# Side-chain requirements for a minibinder against a DUF302 domain

A protein surface that mixes hydrophobic side chains, charged groups and exposed backbone poses a difficult chemical problem. A binder must cover the nonpolar parts while compensating each polar group for the water it displaces. The site considered here, on a DUF302 domain-containing protein from Streptosporangiaceae, is a surface of this kind, formed largely by loops.

The target sequence is: MPVDTQQVIDYLSKLGNELESRRFSVLLSTAKGRPHFLTVINPAAPALSENVMALPDAKGVLWFWFPWRTAITPASDIVAAADRVERVLAEVGRPAS

The starting design is a helical minibinder of 63 residues: SGIEEQVMGYWRLFKSYVKQGLHSEFQTIMAMEALSKTITLLKYLEENDPELFDKIVEKIKAS

All structures and binding outcomes described here are computational predictions, and none has been measured. Each trial makes one replacement in the best design so far, called the reference, and is judged against it.

## The first helix of the binder

Trial 1 changes binder Tyr10 to Phe, and the predicted outcome for binding is a large decline. In the reference, this tyrosine hydrogen-bonds to target Glu50 and rests against Glu50, Pro67 and Trp68. Phenylalanine keeps the ring but lacks the hydroxyl, and the variant cannot be placed reliably on the target. One possible reason is that a large, wholly nonpolar ring makes a poor neighbour for a carboxylate.

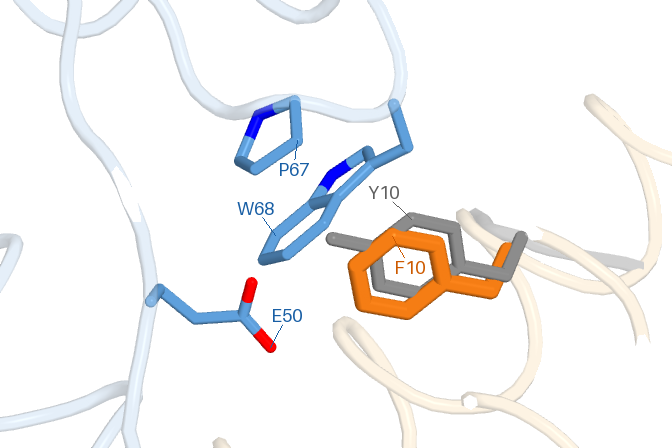
Binder Tyr10 to Phe, with the old side chain in gray, the new one in orange, and target Glu50, Pro67 and Trp68 in blue. The close-ups each come from a single predicted structure, whose polar contacts are dashed; the text counts only contacts that most of the models share.

Trial 2 examines binder Glu5 to Asp, which is predicted to enhance binding. Glutamate forms a salt bridge with target Arg84, whereas aspartate, a methylene shorter, gives up that pairing and only grazes target Trp68. These contacts do not explain the gain. The Asp5 variant becomes the reference.

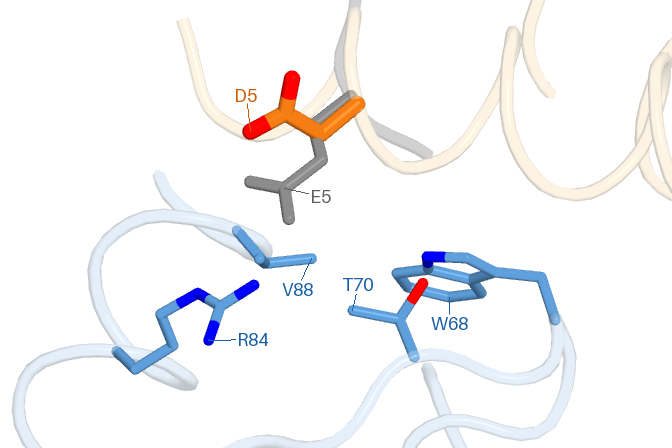
Binder Glu5 to Asp, with target Trp68, Thr70, Arg84 and Val88.

In trial 3, binder Tyr10 to Phe, now alongside Asp5, is a large step backward in predicted binding. Tyrosine again provides a hydrogen bond to target Glu50 and packing against Pro67 and Trp68, and phenylalanine again leaves the complex poorly defined. The shorter acid at position 5 does not make this replacement tolerable.

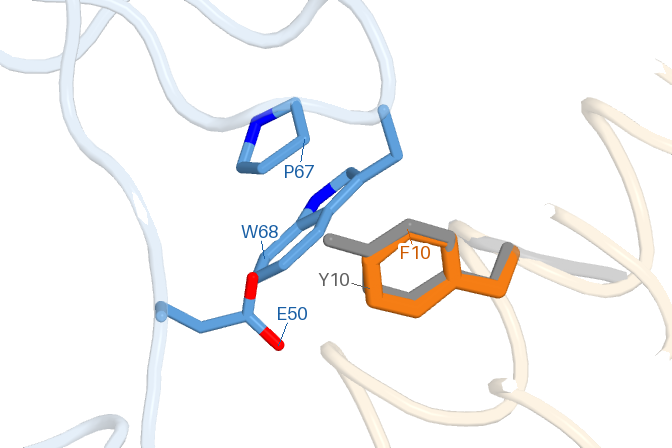
Binder Tyr10 to Phe, with target Glu50, Pro67 and Trp68.

## The second helix of the binder

With binder Leu41 to Met, in trial 4, the expected affinity decreases sharply. Leucine makes only glancing contact with target Ala47 and Leu48, yet the methionine variant has no dependable bound arrangement. So light a contact hardly accounts for the loss, and leucine may instead help to organize the binder's own helices.

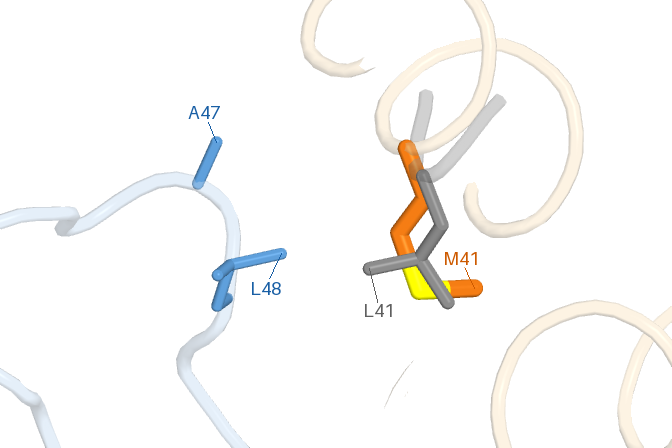
Binder Leu41 to Met, beside target Ala47 and Leu48.

For trial 5, binder Lys37 to Leu, the computed verdict is strongly unfavorable. Lysine donates a hydrogen bond to the backbone of target Ser49, which lies in a strand. Leucine is shorter and has no side-chain donor, and the position of the binder becomes uncertain. This suggests that the strand needs a polar partner able to reach it.

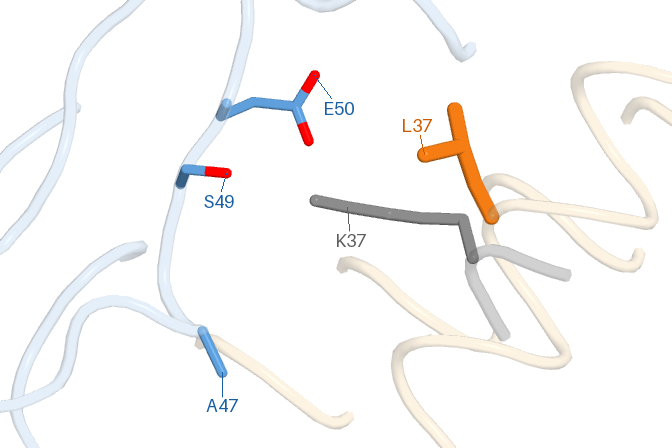
Binder Lys37 to Leu, with target Ala47, Ser49 and Glu50.

Trial 6 changes binder Tyr44 to Trp, and the modelled outcome is a steep decline in binding. Tyrosine lies against target Ala45, Ala47, Leu48 and Val92, all loop residues, and hydrogen-bonds to the Val92 backbone. No trustworthy complex emerges with tryptophan. Its indole is larger and carries its donor in a different place, so it probably cannot reproduce both the packing and the bond.

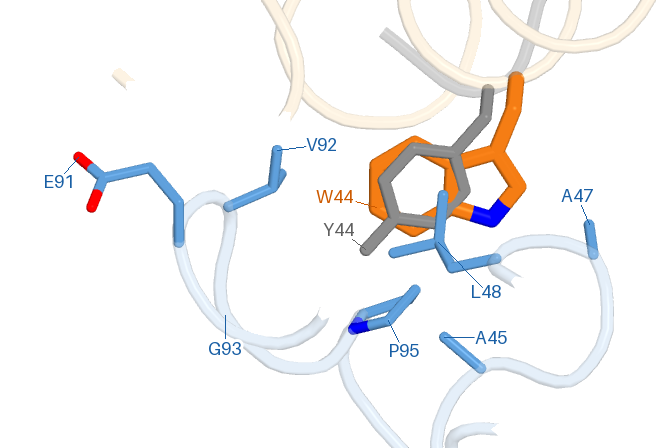
Binder Tyr44 to Trp, among target residues including Ala45, Ala47, Leu48 and Val92.

Trial 7 tests binder Leu41 to Tyr, which is predicted to reduce binding greatly. The light contact of leucine with target Ala47 and Leu48 gives way to a complex too uncertain to interpret. A flexible chain and an aromatic ring have now both fared poorly here, which points to a preference for the compact, branched shape of leucine.

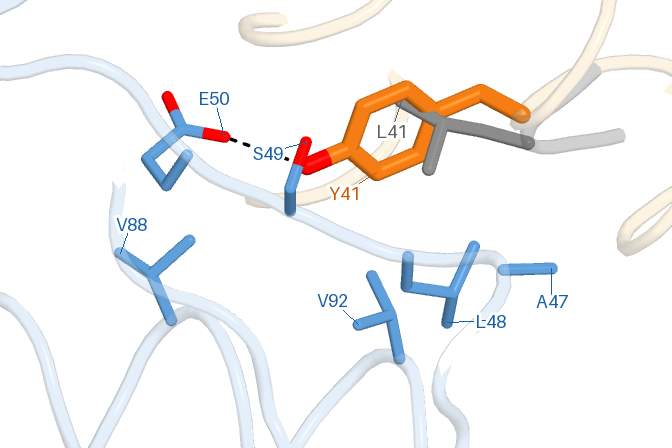
Binder Leu41 to Tyr, with target residues including Ala47, Leu48, Ser49 and Val92.

## The strand at target Ser49 and Glu50

In terms of predicted binding, trial 8, binder Gln6 to Arg, falls far behind the reference. From the first helix, glutamine hydrogen-bonds to target Glu50 and the Ser49 backbone while lying against Trp68 and Val88. Arginine retains that packing, bonds to the backbones of target Leu48 and Ser49, and forms a salt bridge with Glu50. Elsewhere, binder Tyr44 loses its contact with target Ala47. The new contacts look attractive and do not explain the result, although accommodating the longer side chain may disturb the fit nearby.

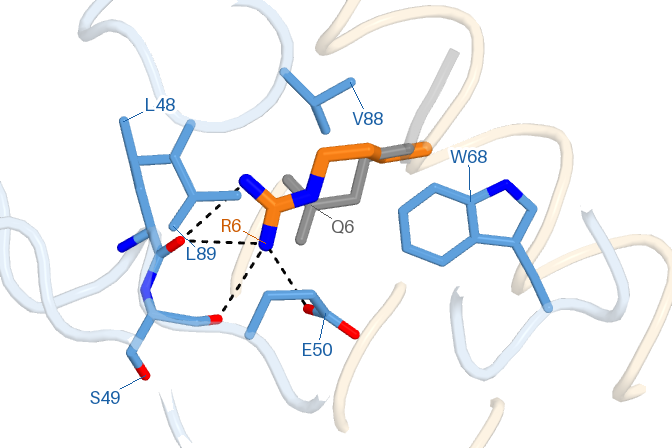
Binder Gln6 to Arg, with target residues including Leu48, Ser49, Glu50 and Trp68.

In trial 9, the modelled affinity of the binder Lys37 to Tyr variant decreases. The hydrogen bond to the backbone of target Ser49 disappears, tyrosine finds no consistent partner, and binder Ile3 loses its packing against target Leu48. A donor group alone thus seems insufficient at position 37, where the flexibility or charge of lysine may also matter.

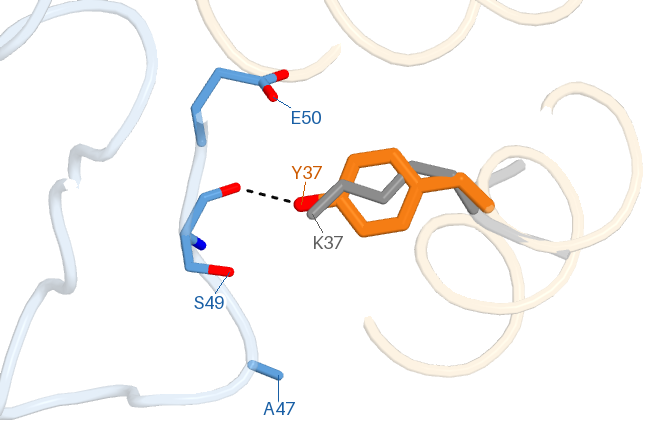
Binder Lys37 to Tyr, with target Ala47, Ser49 and Glu50.

## The loops around target Leu48 and Val92

For binder Asn48 to Leu, in trial 10, the predicted verdict is strongly unfavorable. Asparagine sits at the end of the second helix and only brushes target Val92 and Gly93, while the leucine variant has no well-defined placement. The contacts offer little explanation. Asparagine often suits the ends of helices, so its role may be structural.

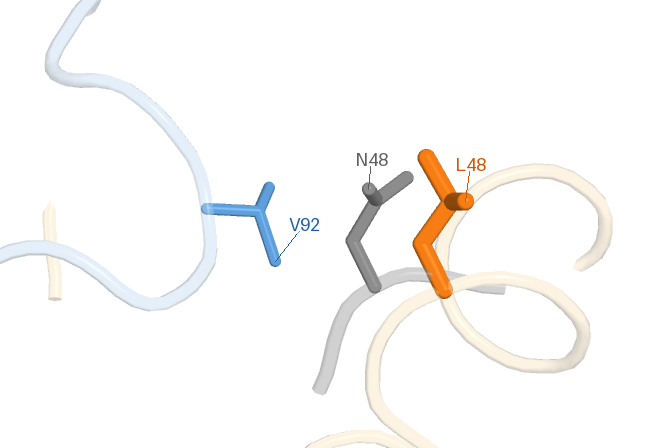
Binder Asn48 to Leu, beside target Val92.

Trial 11 changes binder Tyr44 to Phe, and the computed outcome for binding is a large decline. The ring still lies against target Ala45, Ala47, Leu48 and Val92, but the hydrogen bond to the Val92 backbone is gone. A new bond from the backbone of binder Gly2 to target Glu91 does not compensate. Because the packing survives the removal of the hydroxyl, the lost hydrogen bond is the likeliest cause.

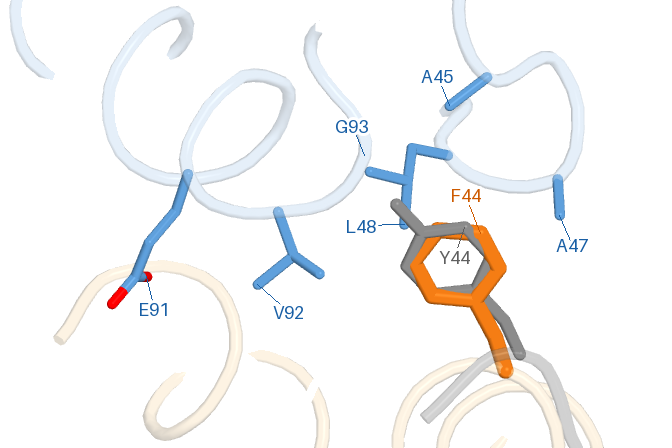
Binder Tyr44 to Phe, with target residues including Ala47, Leu48, Glu91 and Val92.

Trial 12 examines binder Leu41 to Trp, which is expected to weaken binding severely. Where leucine just reaches target Ala47 and Leu48, the much larger indole yields no reliable complex. Together with methionine and tyrosine, it shows that a lightly engaged position is not necessarily free to vary.

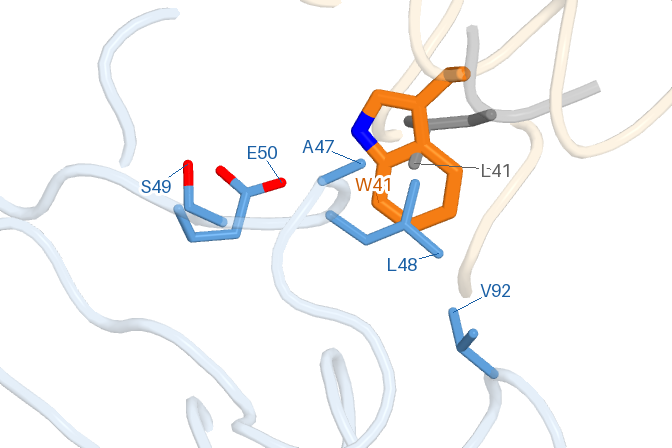
Binder Leu41 to Trp, with target Ala47, Leu48, Ser49, Glu50 and Val92.

## The surface at target Trp68, and the binder loop

In trial 13, binder Tyr10 to Val is neither a clear gain nor a clear loss in predicted binding. Valine keeps contact with target Trp68 but gives up Pro67 and Glu50, including the hydrogen bond, while binder Thr40 gains packing against target Ala47. The bond from position 10 is therefore dispensable. Phenylalanine may have fared badly because it crowds the carboxylate without bonding to it, whereas valine could leave room for water. The reference keeps Tyr10.

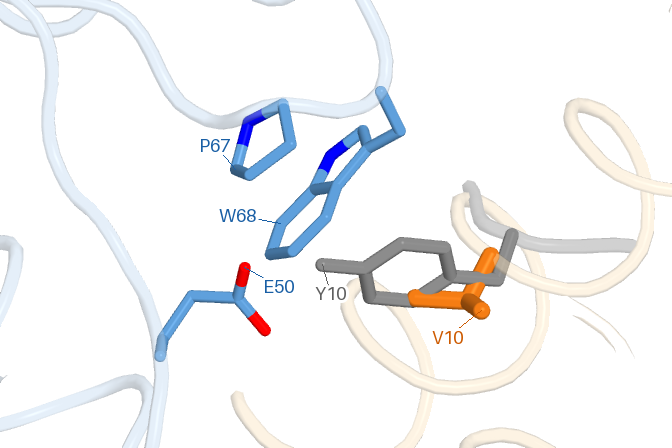
Binder Tyr10 to Val, with target Glu50, Pro67 and Trp68.

With binder Gln6 to Asn, in trial 14, the computed affinity decreases sharply. Glutamine bonds to target Glu50 and the Ser49 backbone and touches Trp68 and Val88, but with asparagine the binder cannot be positioned with any certainty. The amide group is the same, so the shorter side chain probably fails to deliver it to its partners.

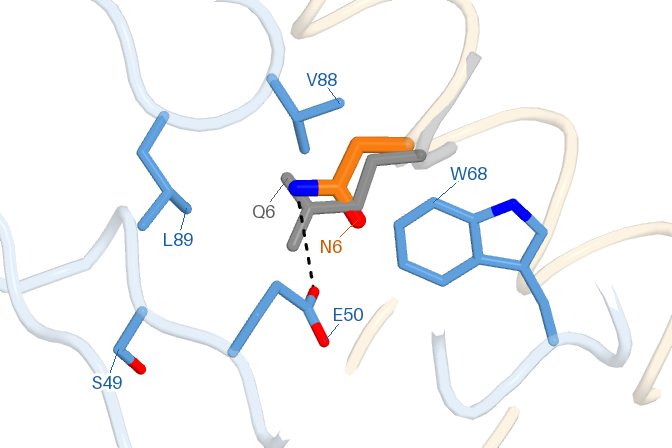
Binder Gln6 to Asn, with target Ser49, Glu50, Trp68, Val88 and Leu89.

For trial 15, binder Asp49 to Val, the modelled verdict is strongly unfavorable. Aspartate lies in the loop after the second helix and rests against target Val92. Although valine might seem the better match for that nonpolar neighbour, no convincing bound structure results. Its branching close to the backbone, or the loss of charge, may alter the shape of the loop.

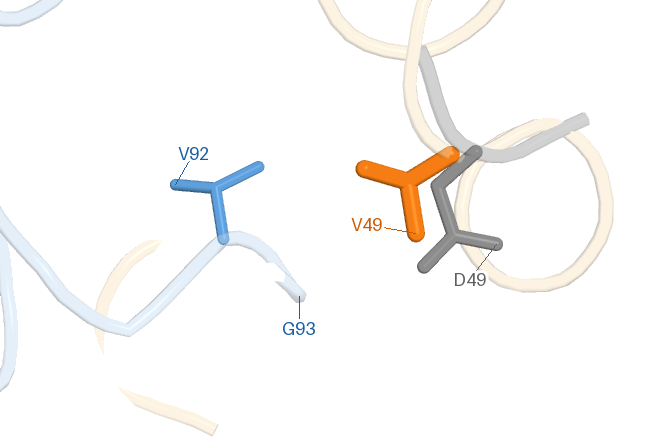
Binder Asp49 to Val, beside target Val92 and Gly93.

Trial 16 changes binder Gln6 to His, and the predicted outcome for binding is an improvement. Histidine loses the bond to the backbone of target Ser49, but keeps the bond to Glu50 and the contacts with Trp68 and Val88. It also lies against Glu50, and binder Leu13 gains contact with target Trp68. The compact imidazole plausibly supplies the reach that asparagine lacks without the length of arginine. His6 joins Asp5 in the reference.

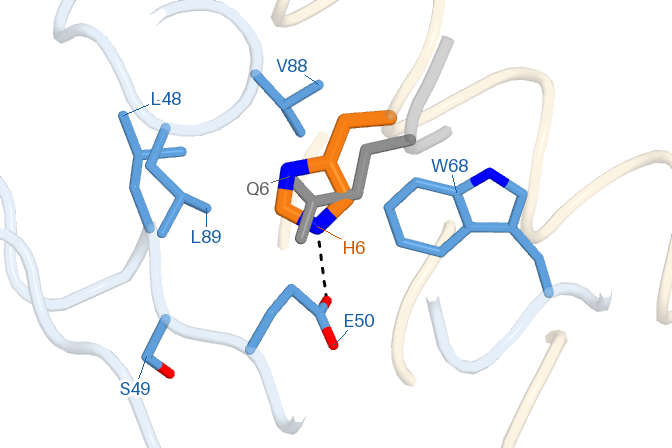
Binder Gln6 to His, with target residues including Ser49, Glu50, Trp68 and Val88.

Trial 17 tests binder Tyr10 to His, which is predicted to enhance binding. Histidine preserves the hydrogen bond to target Glu50 and the contact with Trp68, while shedding the packing of tyrosine against Glu50 and Pro67. A smaller polar ring may satisfy the carboxylate without crowding it, a reading consistent with both phenylalanine and valine. His10 is carried forward with Asp5 and His6.

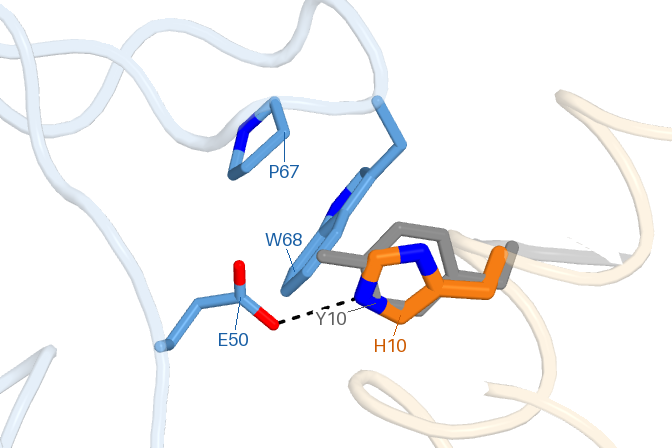
Binder Tyr10 to His, with target Glu50, Pro67 and Trp68.

## Target Arg84 and Arg69

In terms of modelled binding, trial 18, binder Asp5 to Glu, is about level with the reference. A faint contact with target Trp68 is exchanged for the original salt bridge to Arg84. Binder His6 gains a bond to the backbone of target Ser49, while binder Ile3 loses contact with target Leu48. The earlier advantage of aspartate thus appears to depend on the surrounding sequence. Asp5 is retained.

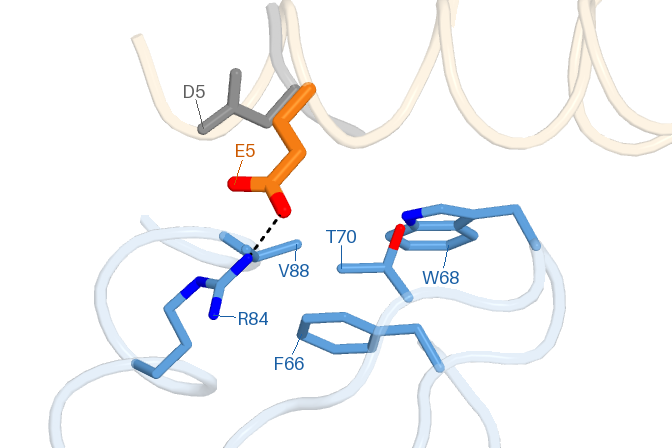
Binder Asp5 to Glu, with target Phe66, Trp68, Thr70, Arg84 and Val88.

With binder Tyr17 to Asp, in trial 19, the expected affinity is roughly maintained. On the first helix, tyrosine only skims target Arg69, whereas aspartate forms a salt bridge with it. Binder Ser16, however, loses its hydrogen bond to the same arginine, and target Val92 gains packing from binder Asn48 while losing that from binder Ile3. These exchanges may cancel, and the reference keeps Tyr17.

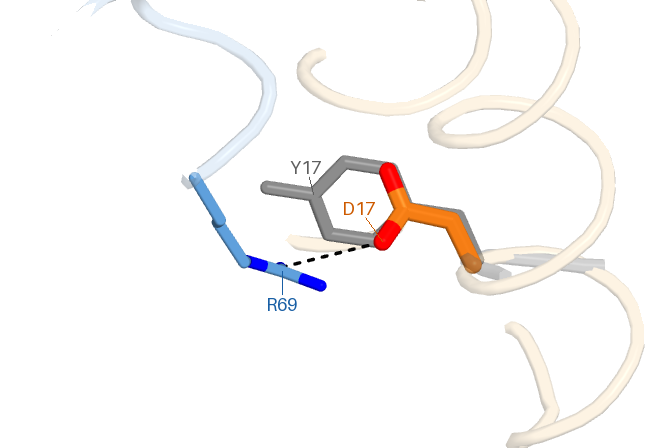
Binder Tyr17 to Asp, beside target Arg69.

## The interface as a whole

The best design overall is that of trial 17, which carries Glu5 to Asp, Gln6 to His and Tyr10 to His. It is predicted to bind far better than the starting design, and its interface is modelled with confidence.

Its sequence is: SGIEDHVMGHWRLFKSYVKQGLHSEFQTIMAMEALSKTITLLKYLEENDPELFDKIVEKIKAS

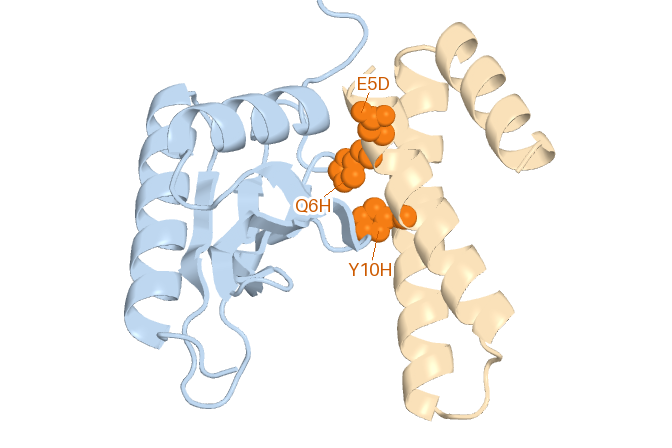
The final complex, with the target in pale blue, the binder in pale orange, and the side chains that differ from the start as orange spheres.

On the first helix, the predictions favor compact polar rings at binder positions 6 and 10, where histidines both hydrogen-bond to target Glu50 and lie against Trp68. His6 also contacts target Val88. Arginine and asparagine are best avoided at position 6, as is phenylalanine at position 10, although valine is tolerated there. Around this pair, binder Ile3 covers target Leu48 and Val92, binder Leu13 meets target Trp68 and Arg69, and binder Ser16 bonds to Arg69. None of these supporting positions is varied in the trials.

On the second helix, the predictions favor side chains that bond to the target backbone. Binder Lys37 supplies a long, flexible donor for target Ser49, and neither leucine nor tyrosine substitutes for it. Binder Tyr44 combines a ring that covers the nonpolar loop residues with a hydroxyl for the backbone of target Val92, a residue also contacted by binder Leu45 and Asp49. Leu41, Asn48 and Asp49 of the binder are best retained, since larger residues at the first and nonpolar residues at the other two are strongly disfavored.

Salt bridges to target Glu50, Arg69 or Arg84 bring no predicted gain in these trials. The predictions instead favor hydrogen-bonding side chains of closely matched size and reach, set within hydrophobic packing.